User: Here is the target, a cupin domain protein from Planctomycetia: MSEHNFQIRQLSDELQPPESGKQNVVLTDDDNTKVVLFAFAAGDGLKEHVAPLPAIIQIIKGEAELTVGEETVAGKPGTWIQMAAKTPHSIKASTPLVMLLTLLK

And the starting nanobody: EVQLVESGGGVVQPGGSLRLSCAASGSAISNYNMYWYRQAAGIERELIATILNDGDTWYVDSVKGRFTISRDNSENTMYLQMNSLRAEDTGLYYCAANKGNPEDYDQYWGQGTLVTVSS

Structure prediction before any mutation:
Amino acid sequence: MSEHNFQIRQLSDELQPPESGKQNVVLTDDDNTKVVLFAFAAGDGLKEHVAPLPAIIQIIKGEAELTVGEETVAGKPGTWIQMAAKTPHSIKASTPLVMLLTLLK
Amino acid sequence: EVQLVESGGGVVQPGGSLRLSCAASGSAISNYNMYWYRQAAGIERELIATILNDGDTWYVDSVKGRFTISRDNSENTMYLQMNSLRAEDTGLYYCAANKGNPEDYDQYWGQGTLVTVSS
């Protein structure tokens, strides 16, 4: 018989931004989704790139400058970005930053 | 860890062609997404082409139809074939690689190779 499988997380408690660089934790990686929580020190981030999967980015804590396609976004808690596969994007933390990435398989 | 070294840059006339190479060592490139960026004077580094670890490719609109990214896993080398070159293609060309997993998103860079398109 079918059984429910679920996770319940308080994302603000899961990971703290480091003094320098970046950290992450993989929350889920199954056949349908991969969910990764990132933490960046101010000034760190991800250089502009593309990825093969559609993605959702959510800012949990802190502030960032993001680019998505041709758009520049001043990211803050509650910022939500949905991207098709191969959308160019970048992230640069303006303050210590916590960000959730969801990849759709 | 992977180390990347670009070569093949030079001076070419408008309409000409060049092939850039990005030789990798330390790891097999088949495990990486690989990228070409360029940097014109006074401008931030621009992503221009990508070859993903599954072989799928992406190009910025300004180079579509003129540039072709490829790789040869047996030579552990990525290439950029640049045709129909224009003056605005002048710049420093960098190759880069990452593992393609979000948790391993650190990017490895070459030192760059200069392409000058002038008459």

Where does it sit?

Expert: Along target residues 46–52, the loop bearing K86 and P88, and strands carrying K22, K34 and several hydrophobic side chains. Numbering is sequential along each chain. All structures and outcomes here are computed predictions, not laboratory measurements.

User: With that as the baseline, what's N101→W likely to do to binding?

Expert: Likely diminish it. N101, in CDR3, only grazes target K34. With tryptophan the binder has no reliable placement, so the cause is unclear.

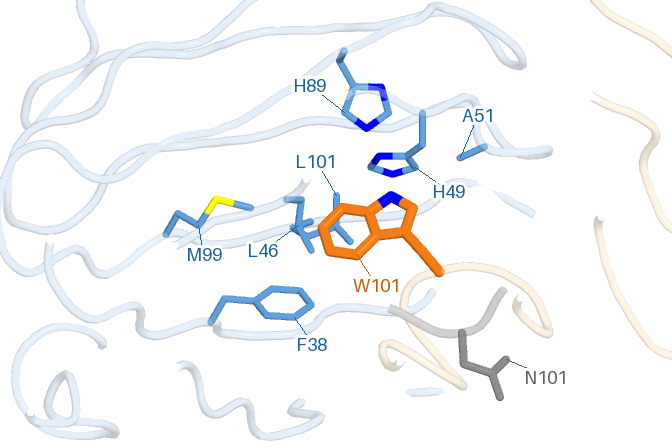
N101→W near target F38, L46 and H49, with the old side chain gray, the new one orange and target residues blue. Each close-up shows one of several predicted models, with close polar atoms joined by dashes; the description keeps to bonds found in a majority of the models.

User: Would D56→S + W58→I make binding worse or better?

Expert: Worse, by prediction. In CDR2, D56 forms a salt bridge with target K86, while W58 lies against target V50 and P88. The variant's pose is uncertain; losing the charge, the broad ring or both could be responsible.

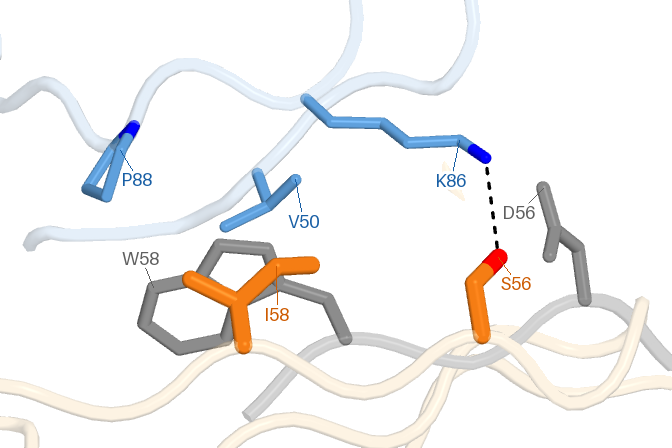
D56→S + W58→I beside target V50, K86 and P88.

User: Is W58→R deleterious?

Expert: Yes, it is predicted to be. No convincing pose emerges, but a flexible, positive arginine plausibly makes a poor cover for the target's nonpolar V50 and P88.

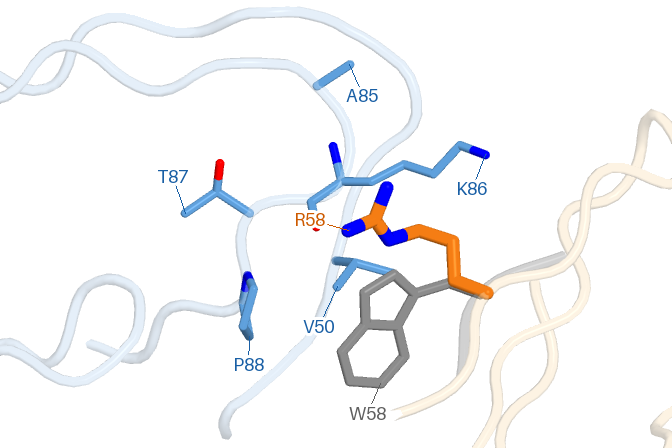
W58→R, overlaid on the earlier design's pose, with target V50, K86 and P88.

User: Is the E103→Q variant a stronger binder?

Expert: No, it is modelled as far weaker. E103 in CDR3 pairs with target K34, rests on V26 and makes a backbone hydrogen bond to N24. The variant cannot be placed confidently, but glutamine is similar in size and neutral, suggesting that the charge matters.

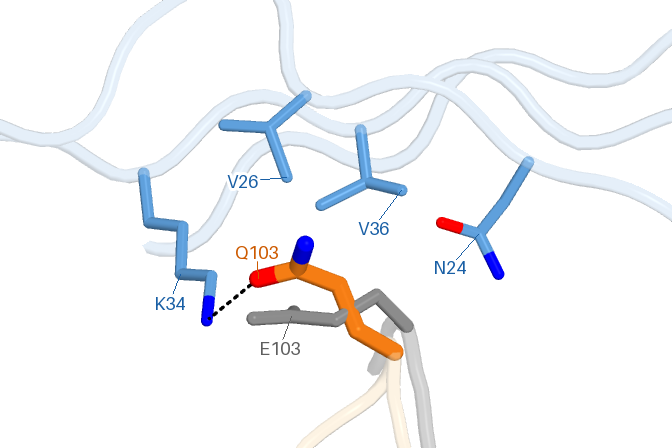
E103→Q among target N24, V26, K34 and V36.

User: Does N98→D retain less affinity than the baseline?

Expert: Yes, less is predicted. N98 in CDR3 has no steady target contact, and aspartate merely brushes target H49. A charge without a partner may cost more than it returns.

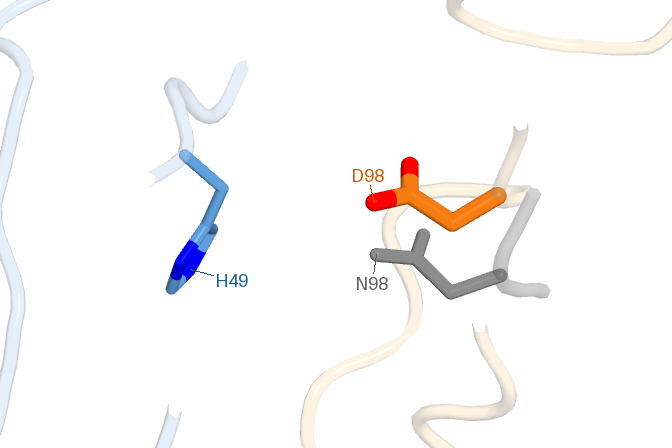
N98→D near target H49.

User: Does L52→Y + Y105→R hurt binding?

Expert: Yes, the computed loss is large. Binder L52 meets target P52, while binder Y105 sits against target L46 and H49 and hydrogen-bonds to the histidine. Crowding at 52 or positive charge at 105 could be at fault, but the swaps come together and give no dependable pose.

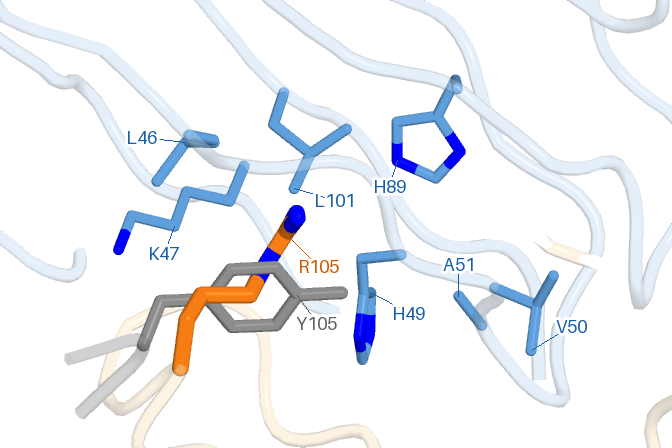
Y105→R with target L46, K47 and H49.

User: What's A28→T + E103→D likely to do?

Expert: Likely diminish binding greatly. The pose is unresolved, but binder A28 has no steady contact, which casts suspicion on 103. Aspartate keeps the charge yet is one carbon shorter, perhaps too short to reach target K34 while preserving the N24 and V26 contacts.

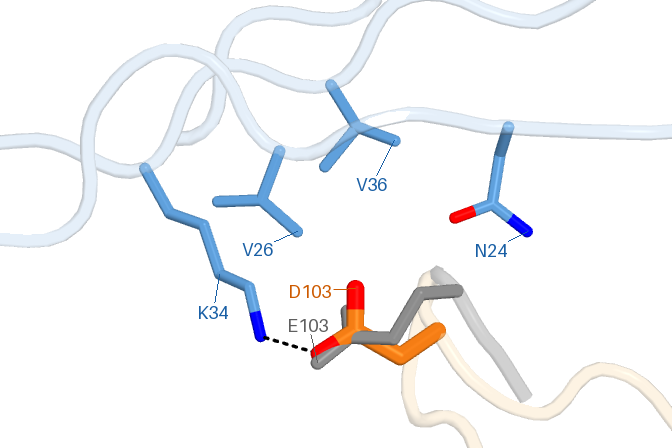
E103→D among target N24, V26, K34 and V36.

User: Would Q107→D make binding worse or better?

Expert: Better, in the prediction, so it joins the baseline. Neither side chain at this CDR3 position touches the target steadily, and binder Y105 loses its packing against target L46, so contacts don't explain the gain. Longer-range attraction to this lysine-rich site is one possibility.

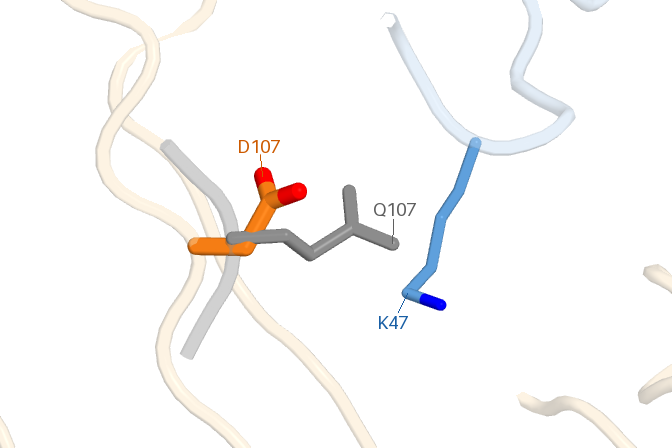
Q107→D near target K47.

User: On this baseline, is N101→W deleterious?

Expert: Yes, it is expected to weaken binding. Tryptophan leans on target K34, which asparagine hardly reaches, and binder P102 and Y105 gain packing with target V36 and L46, respectively. However, binder E103 loses its backbone hydrogen bond to target N24. The bulk may shift the loop enough to outweigh the added contact.

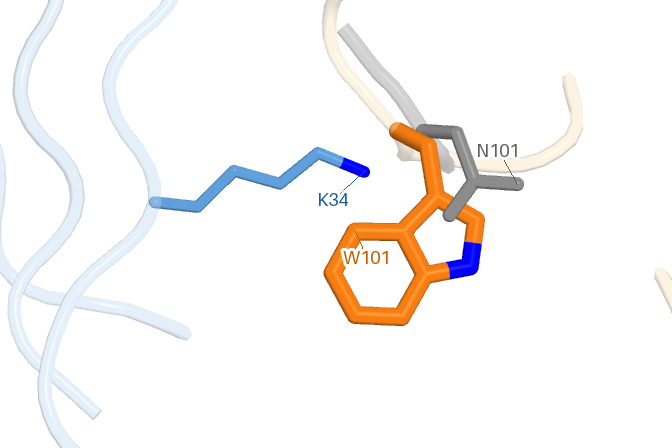
N101→W beside target K34.

User: Is the variant with W58→I alone a stronger binder?

Expert: No, it is predicted to be far weaker. Tryptophan covers target V50 and P88 and hydrogen-bonds to the K86 backbone. Isoleucine touches V50 and K86 but gives up P88, and its side chain has no hydrogen-bond donor. Neighbouring binder T57 also loses its backbone bond to K86, so hydrophobicity alone seems insufficient.

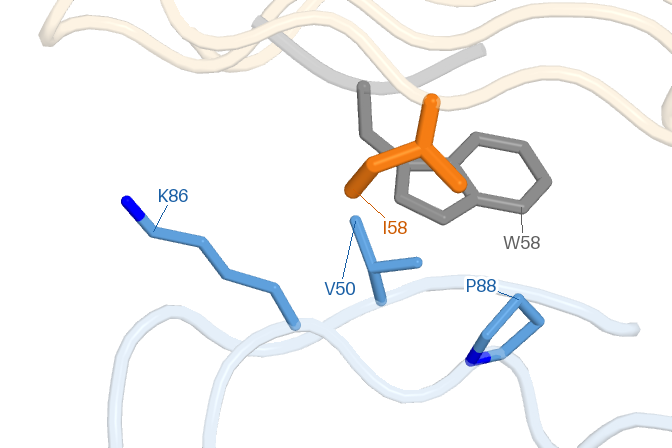
W58→I with target V50, K86 and P88.

User: Does W58→R retain less affinity than this baseline?

Expert: Yes, much less, as modelled. Arginine keeps target P88 but loses V50 and the K86 backbone bond. Binder T57 lets go of target K86, and binder L47 of target H49. Extra packing by binder Y105 apparently cannot compensate.

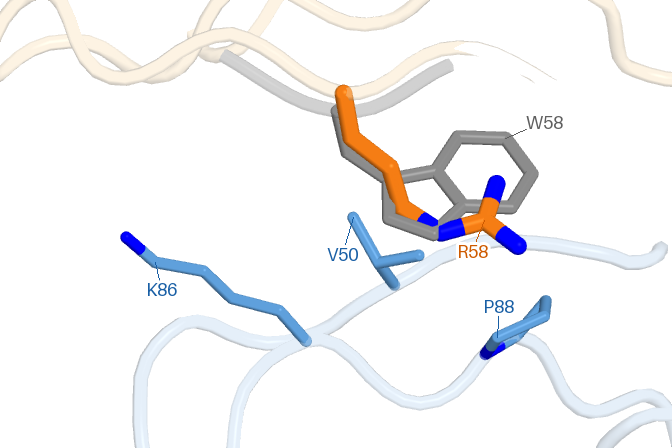
W58→R with target V50, K86 and P88.

User: Does N98→D hurt binding on this baseline?

Expert: No, it is predicted to help, and it is carried forward. Where asparagine has no steady partner, aspartate now forms a salt bridge with target K47. Binder Y35 and D107 also settle against that lysine, and binder P102 gains target V36. Only Q107→D distinguishes this step from the earlier N98→D, so D107 may help bring D98 and the lysine together.

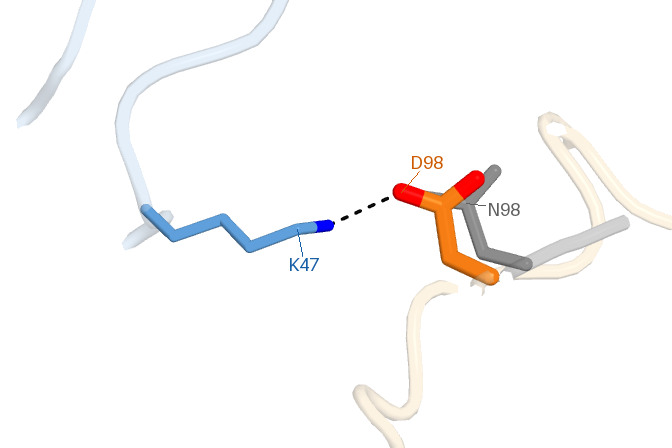
N98→D near target K47.

User: What's A28→T + Y105→T likely to do?

Expert: Likely enhance binding, and both swaps enter the baseline. Binder position 28 still has no steady contact. At 105, threonine gives up tyrosine's packing and hydrogen bond with target H49, keeps L46 and adds K22, while binder P102 loses target F38. The smaller side chain may fit better, though neither swap is tested alone.

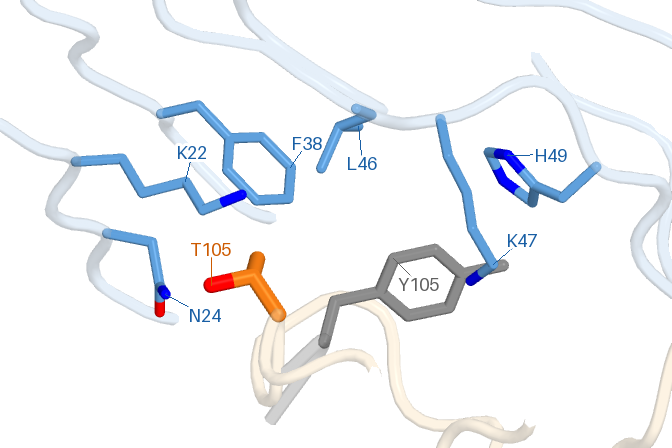
Y105→T among target K22, F38, L46 and H49.

User: Would D107→R make binding worse or better?

Expert: Far worse, by prediction. D107 by now packs against target K47 and forms a salt bridge with it, whereas arginine only skims K47, E48 and H49. Binder Y35 and Y37 lose that lysine too, and binder L47 loses its backbone bond to target E48. Repulsion between like charges probably unsettles the whole cluster.

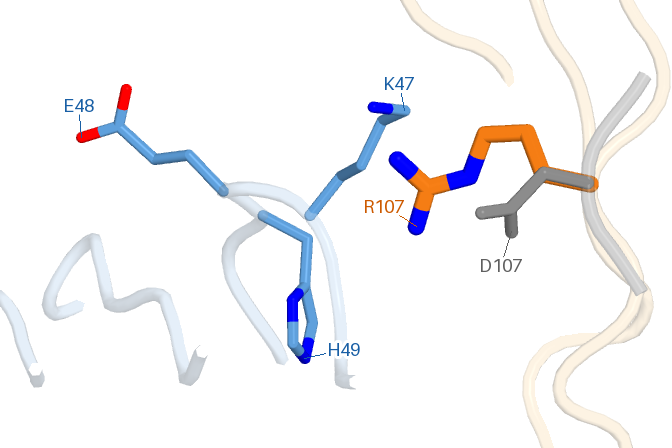
D107→R beside target K47, E48 and H49.

User: Is W58→H + D98→E deleterious?

Expert: Yes, severely so in the prediction. Histidine keeps tryptophan's partners, including the bond to the target's K86 backbone, and glutamate keeps the salt bridge to target K47, so direct contacts explain little. Elsewhere, binder Y35 loses target K47, and binder L47 its backbone bond to target E48. The smaller ring, the longer acid or both may disturb the fit.

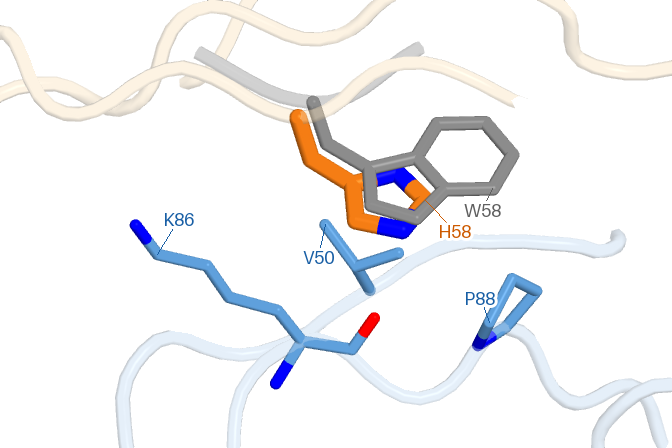
W58→H with target V50, K86 and P88.

User: Is the W58→I variant of the current baseline a stronger binder?

Expert: No, its computed binding is far weaker. Isoleucine touches only target K86, giving up V50, P88 and tryptophan's hydrogen bond, and binder T57 again loses its backbone bond. The gains elsewhere do not appear to make the ring dispensable.

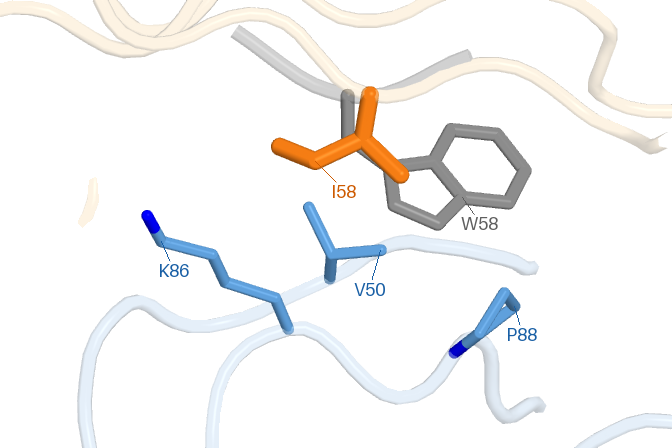
W58→I beside target V50, K86 and P88.

User: Which design comes out best overall?

Expert: The one carrying A28→T + N98→D + Y105→T + Q107→D. It is predicted to bind far better than the start, with a confidently modelled interface.

Its sequence: EVQLVESGGGVVQPGGSLRLSCAASGSTISNYNMYWYRQAAGIERELIATILNDGDTWYVDSVKGRFTISRDNSENTMYLQMNSLRAEDTGLYYCAADKGNPEDTDDYWGQGTLVTVSS

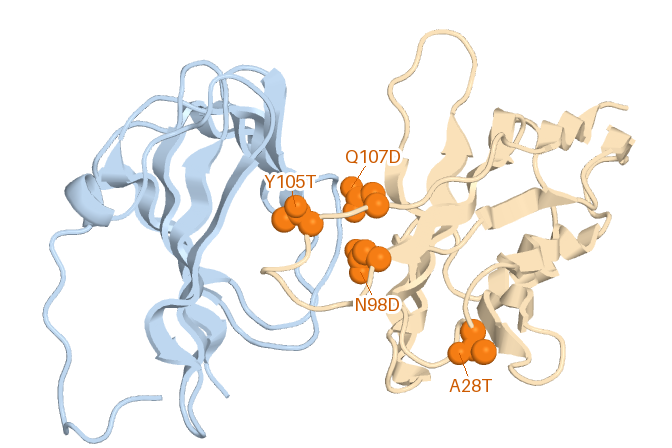
The whole final complex, with the target pale blue, the binder pale orange and side chains that differ from the start as orange spheres.

User: So what does this target want from a binder?

Expert: The predictions favor acidic side chains facing its lysines. Binder D98 and D107 share target K47, with binder Y35, Y37 and W109 packed around it, though D98 helps only once D107 is present. Binder E103 pairs with target K34, and binder D56 with target K86.

They also favor tryptophan at binder position 58, where one side chain covers target V50 and P88 and bonds to the K86 backbone. Binder P102 rests on the target's hydrophobic L101 and L103, and a compact threonine at binder 105 is accommodated beside target K22 and L46.

They argue against replacing binder W58, neutralizing E103, putting tryptophan at 101 or placing a positive charge at 107. Shortening E103 and putting arginine at 105 also look unfavorable, although each appears only alongside another swap.